# Shaping a minibinder for KhpA

The target is the RNA-binding protein KhpA from Acidobacteriaceae: MSDERSIPAVGADDTHTLVTQIARALVDHPEAVLVQAVEREECTILRLHVSESDIGKVIGKQGRTAHSLRTILSAVSMKYHHRYTLDIVENNPAPHAVPAPMMSPEPPA

The starting design is an 81-residue minibinder: SSSVVRAFGYIFGALTDEANSDVYDIFREAAESGNLTKEEVRKRFEANPELKPYADKFVKLYEIFAAHSEFFREVFKELES

In silico complex, binder last:
């Protein structure tokens, strides 16, 4: 029934899409939202990029919005027996952030 | 039943840094009454002048939750246990 390991794989796609859609709904610049899934042996790190002016909207006052997102991911991790963590990318010196139009799913050349 | 409302409250409350309890209460009442449709959610937000400017964002977030309702039901069932 679960030899295909389909549950962890299905949860991964749904989780990535969910975080992307929620972040896009929270920010003023949804076109700049990017979620990069970084696979490790026993976890998946979801690196969330947003416009610099939107970082506060995904973190929230005293981190409350980020805490809510991480609480959702903690429950997802327990349900699918695979650790999903959220890393909200804050590049203090990232000026116009530019050139990194898409850092996420870029497979190596 | 209340875990879905809690998750909505956490995420939707962040949109209105100053009125988090009002957003939470709207979703709690809609969920408890069984009238959690996007039209009912929009109607309640538009009836509150402080929340009316955010009604479109809240409906968008509700549509995301509705589109993933089975996933959210399973996820928040784990939070309830």

The site is mostly helical. Target L18, I22, L26, I72 and V76 offer a nonpolar surface, accompanied by polar target residues such as K61, R64, T65 and K79. Below, target residues are always marked as such, and all others belong to the binder. Every structure and binding effect described here is a prediction, and nothing has been measured.

## Helices 1 and 4

What happens with A7V in helix 1, together with K57M and F72L in helix 4? The design ranks better, and all three substitutions carry forward. K57 only grazes target A25 and L26, whereas M57 rests against target L26, plausibly a better partner for an uncharged side chain. L72 keeps little of the phenylalanine's contact with target L18, and position 7 has no steady partner before or after. The step cannot say which substitution deserves the credit.

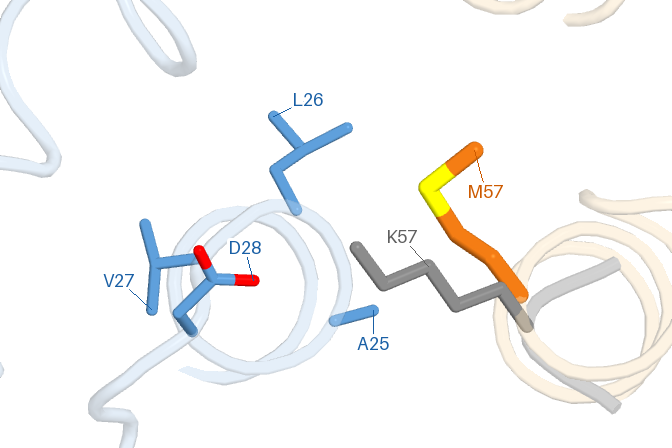
K57M is shown near target A25 and L26, with the old side chain gray, the new one orange and the target's residues blue. The close-ups each come from a single predicted structure, whose polar contacts are dashed; the text counts only contacts that most of the models share.

How do I11S in helix 1 and I64F and F71K in helix 4 fare? They rank far worse than the best design so far, and the binder can no longer be placed reliably. Beforehand, I11 meets target S68, I64 meets target Q21 and I22, and F71 lies against target D14, V76 and Y80. Losing nonpolar surface at 11 and 71 may be responsible, as may crowding at 64.

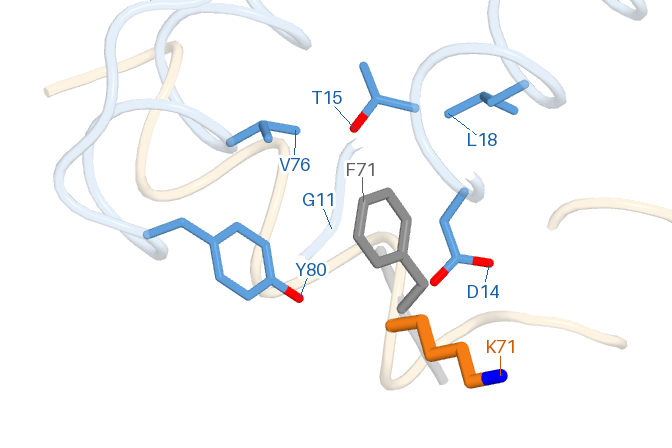
F71K is laid onto the earlier design's pose beside target D14, V76 and Y80.

What about A14V in helix 1, D17E in the following loop, and F71M and L72R in helix 4? This variant also ranks far worse, with no dependable structure to inspect. It alters D17, which forms salt bridges with target K61 and R64, and enlarges A14 beside target R64 and T65. It also removes the F71 ring and puts a charge where L72 brushes target L18, a likely mismatch.

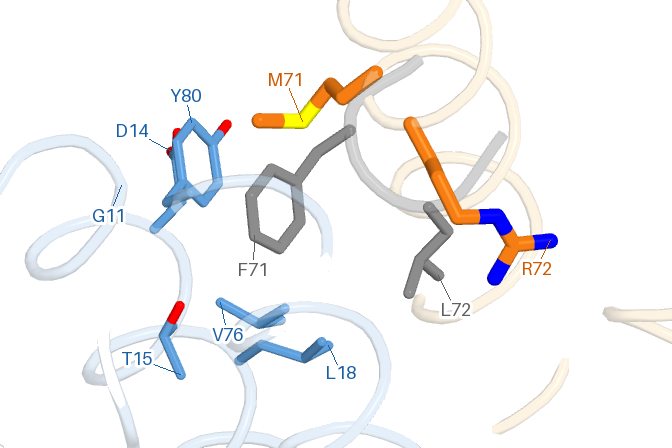
F71M and L72R are overlaid on the earlier design's pose near target L18, V76 and Y80.

Where do Y10G and A14G in helix 1, with I64V in helix 4, leave the design? It ranks far better and becomes the best design so far. G14 makes a backbone-to-backbone hydrogen bond with target K61, while position 10 still only skims the surface. I11 gains contact with target L26 and a backbone hydrogen bond to target T65, and V7 reaches target T71. V64 stays on target Q21, though L15 leaves target L26. Smaller side chains may let helix 1 settle closer, but their separate effects are unknown.

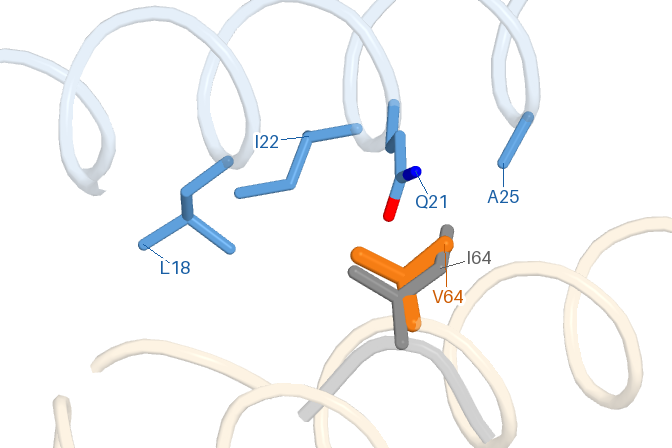
I64V is shown with target L18, Q21, I22 and A25.

## On and behind the helical face

Does V41L, in helix 3, make a difference? It ranks worse, so valine stays. Neither residue touches the target steadily. Elsewhere, I11 trades target L26 for target L69, and the G13 backbone bonds to target T65. These shifts do not clearly explain the result.

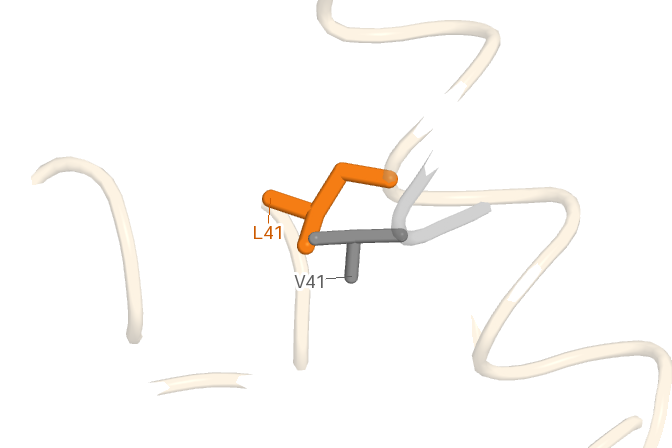
V41L is shown with no target residue close enough to draw.

What follows from G10A and I11F in helix 1, plus F76L in helix 4? The combination ranks worse. F11 spreads onto target L69 and I72, but lacks the isoleucine's contact with target L26 and its backbone hydrogen bonds to target T65 and S68. L76 merely brushes target A75, where F76 covers target T71, I72 and A75. A10 stays marginal. Added bulk on helix 1 may disturb its fit.

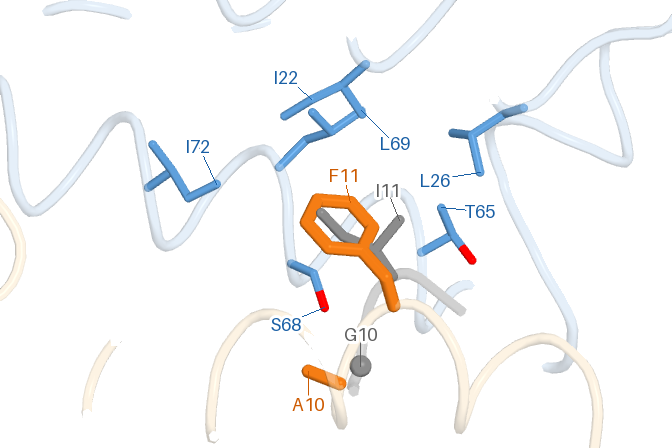
I11F and G10A are shown with target I22, L26, T65, S68, L69 and I72.

How does helix 4 take M57V, F65V and V75F? The result ranks far worse, and its position on the target is uncertain. In the best design so far, M57 touches target L26, F65 touches target I22, and V75 fits against target A75 and V76. The new valines may fall short of their partners, while the ring at 75 may be too large.

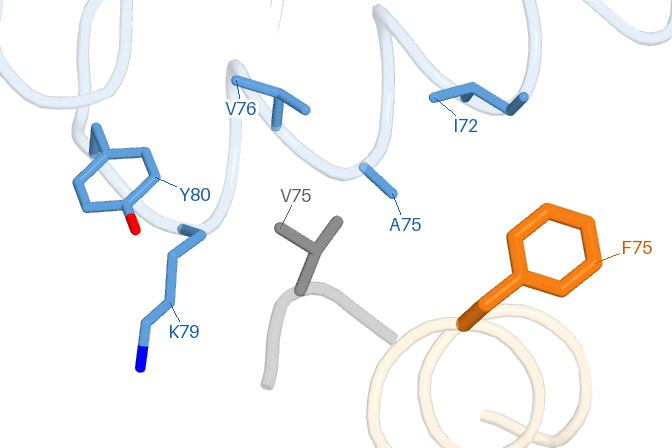
V75F is laid onto the earlier design's pose near target A75, V76 and K79.

## The loop and the interface helices

What does D17G do in the loop after helix 1? It ranks better and is kept. The aspartate's packing and salt bridge with target K61 give way to a hydrogen bond from the glycine backbone to target R64, and I11 gains packing against target T65. This substitution stands alone, so the gain is its own. Glycine's flexibility may be worth more here than an exposed charge pair.

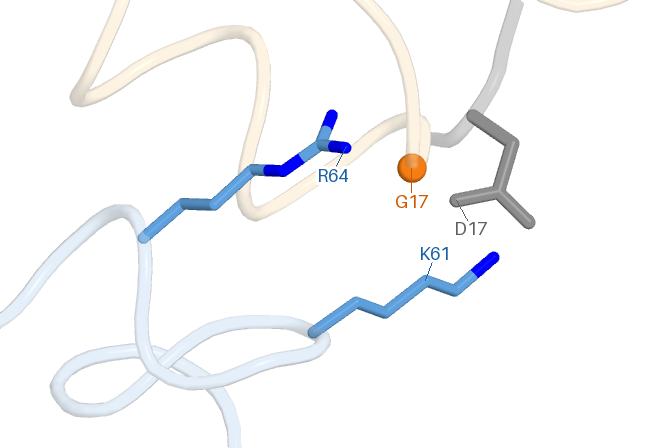
D17G is shown beside target K61 and R64.

And S69R, in helix 4? The design ranks worse, and serine remains. Neither side chain has a steady target partner, so the contacts offer no explanation.

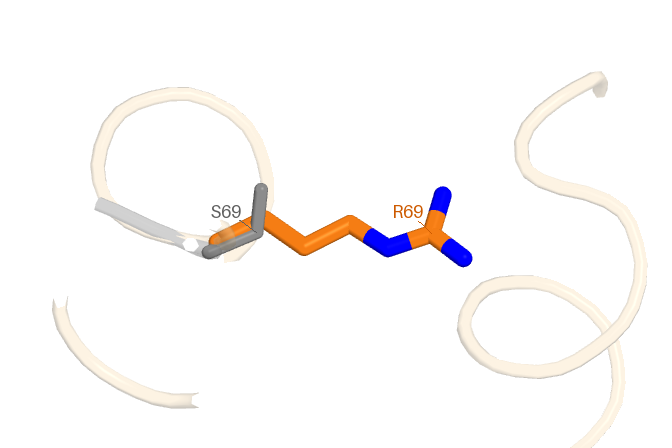
S69R is shown with no target residue within drawing distance.

What comes of G14S and L15A in helix 1, with E78Q in helix 4? Together they rank worse. S14 touches target G60 and hydrogen-bonds to target T65, but the glycine's backbone bond with target K61 is gone. L15, by now back on target L26, loses that contact as alanine, while Q78 still lies against target K79. The new polar contacts apparently do not repay the losses.

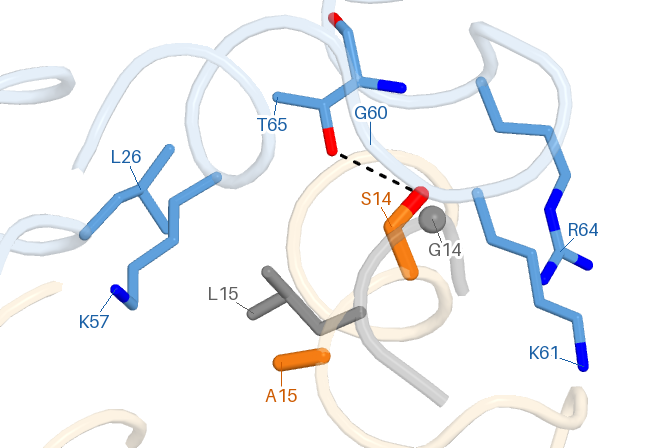
G14S and L15A are shown with target L26, G60, K61 and T65.

What if G14S comes instead with F65N and E74Y in helix 4? This version ranks far worse. S14 bonds to target T65 and the backbone of target K61, and Y74 settles against target K79 and Y80. However, N65 loses the phenylalanine's contact with target I22, as do I11 and V64. Uncovering that nonpolar residue is a plausible cost.

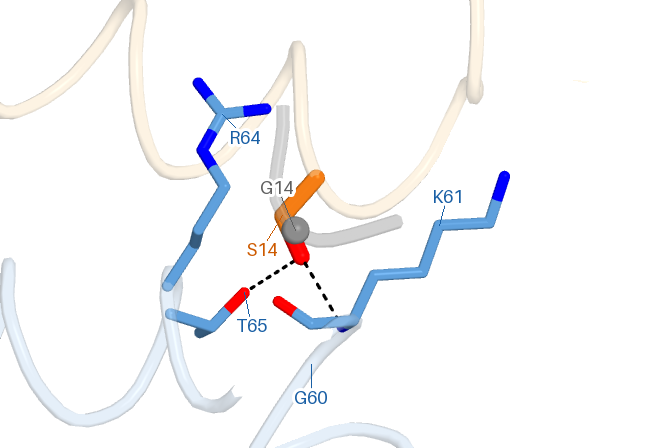
G14S is shown among target G60, K61, R64 and T65.

## Helix 4 and the end of helix 1

How does the design respond to L15K in helix 1, with F71H and V75P in helix 4? It ranks far worse, and no trustworthy arrangement of the complex emerges. L15 had covered target L26, while F71 and V75 had shared target V76. Lysine and histidine make those positions more polar, and proline tends to break a helix, so any of the three could contribute.

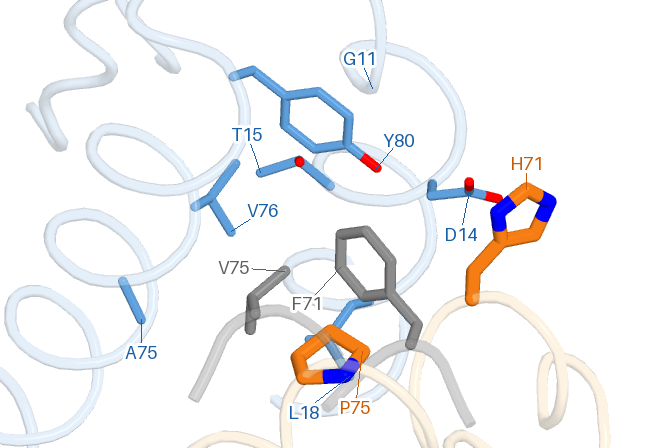
F71H and V75P are overlaid on the earlier design's pose near target L18, A75, V76 and Y80.

What is the effect of the consecutive helix 4 substitutions E74V, V75T and F76Y? They rank worse. Threonine resembles valine in shape, yet T75 keeps only target A75 and lets go of target V76 and K79. Y76 loses the phenylalanine's packing, and V74 has no steady partner. The added hydroxyls may suit this largely nonpolar patch poorly.

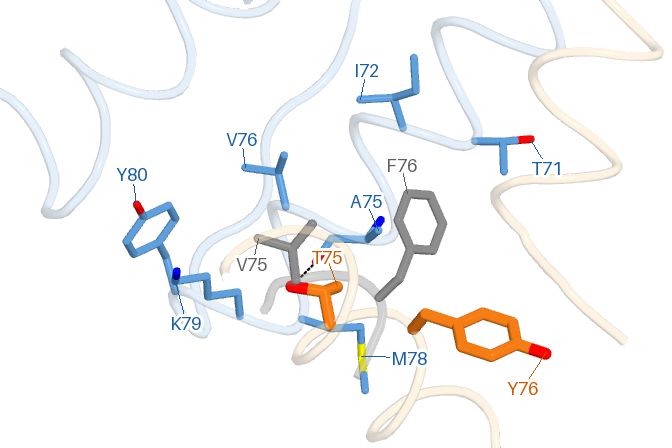
V75T and F76Y are shown with target T71, I72, A75, V76 and K79.

Where do L61R, V75M and E78D, all in helix 4, land? The variant ranks far worse. R61 leaves the leucine's partner, target I22, for target A25 and L26, bonding to the backbone of the former. M75 shifts from target A75 toward target Y80, and the shorter D78 hardly reaches target K79. I11 also loses its backbone bonds to target T65 and S68, suggesting that changes on helix 4 can unseat helix 1.

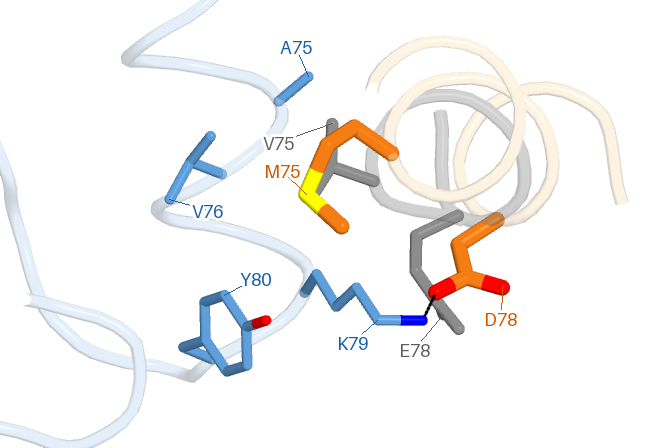
V75M and E78D are shown with target A75, V76, K79 and Y80.

What do G13A and L15Q in helix 1 bring, alongside F76L and E80D in helix 4? The design ranks better, and all four carry forward. Q15 preserves the leucine's contact with target L26 while hydrogen-bonding to target T65 and the backbone of target K57. A13, like the glycine, grazes target R64, position 80 has no steady contact, and L76 touches less than F76. Glutamine's nonpolar stem and polar tip offer the likeliest explanation, though no step isolates it.

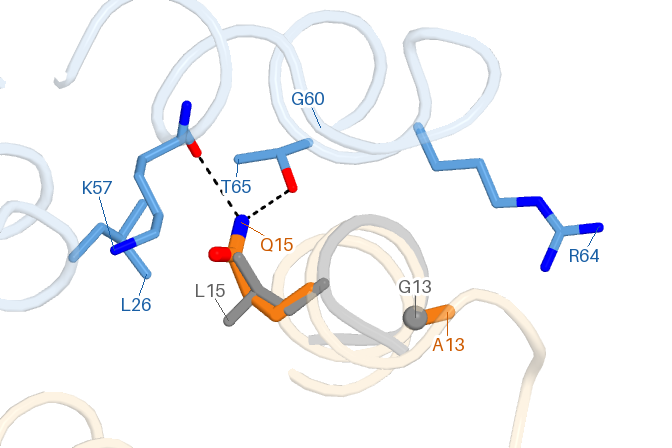
L15Q and G13A are shown with target L26, K57, R64 and T65.

How do F71W, L72H and E78R in helix 4 compare? They rank worse than the best design so far. W71 gains target K79 but gives up target T15 and Y80, while H72 stays on target L18. R78 leaves target K79, perhaps through charge repulsion. Farther away, I11 slips off target I22, and both I11 and Q15 lose target L26.

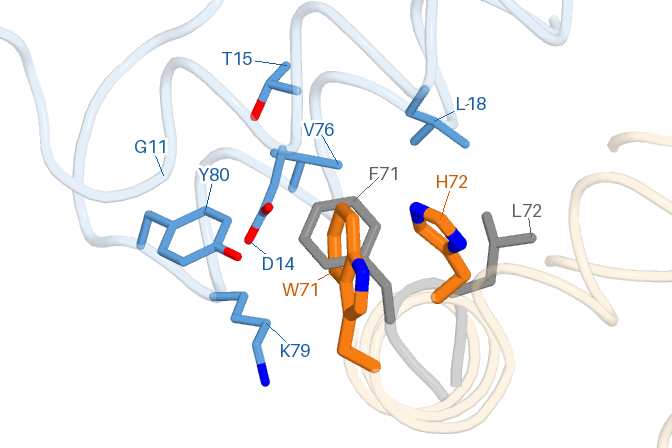
F71W and L72H are shown with target D14, T15, L18, V76, K79 and Y80.

What about G17L in the loop, with E74W and E78D in helix 4? This set ranks worse and is dropped. W74 lies against target K79 and Y80, but the salt bridge to that lysine passes from E74 to D78, which lacks the packing of E78 against target M78 and K79. L79 loses target A75. L17 only brushes target K61 and may restrict the loop for little return.

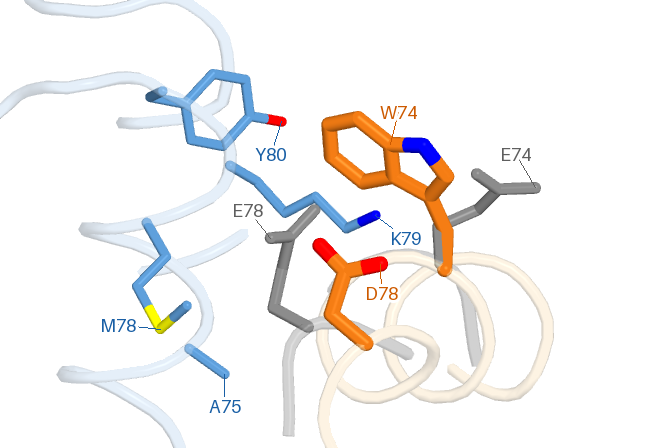
E74W and E78D are shown with target A75, M78, K79 and Y80.

## The whole interface

The best design overall carries A7V, Y10G, G13A, A14G, L15Q, D17G, K57M, I64V, F72L, F76L and E80D. It ranks far better than the start, and its interface is predicted with confidence.

Its sequence is: SSSVVRVFGGIFAGQTGEANSDVYDIFREAAESGNLTKEEVRKRFEANPELKPYADMFVKLYEVFAAHSEFLREVLKELDS

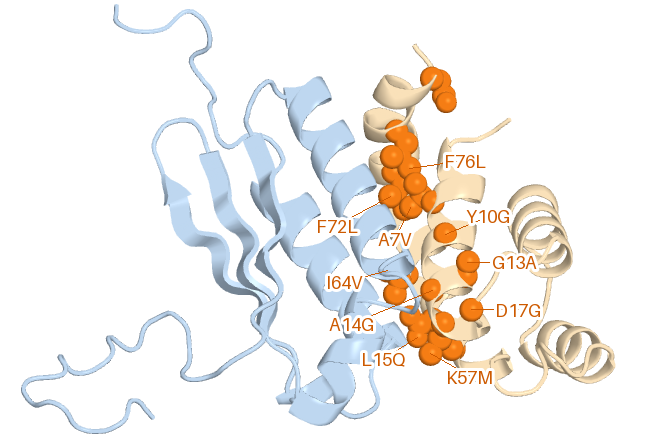
The final complex is shown with the target pale blue, the binder pale orange and the side chains that differ from the start as orange spheres.

Around helix 1, the predictions favor a backbone that can approach target K61, T65 and S68, with glycine at 10, 14 and 17, isoleucine at 11, and a glutamine at 15 that both packs and hydrogen-bonds. Of these, only G17 is supported by a lone substitution.

On helix 4, they favor nonpolar cover for target I22 and L26 from M57, L61, V64 and F65. They also favor phenylalanine at 71, compact valine at 75, and glutamates at 74 and 78 beside target K79. Leucine is tolerated at 72 and 76.

The predictions disfavor combinations that add bulk at 10 or 14, put polar side chains at 61, 65 or 72, or replace I11, F71 or V75. Even positions without steady target contact, such as 41 and 69, can lower the ranking when changed.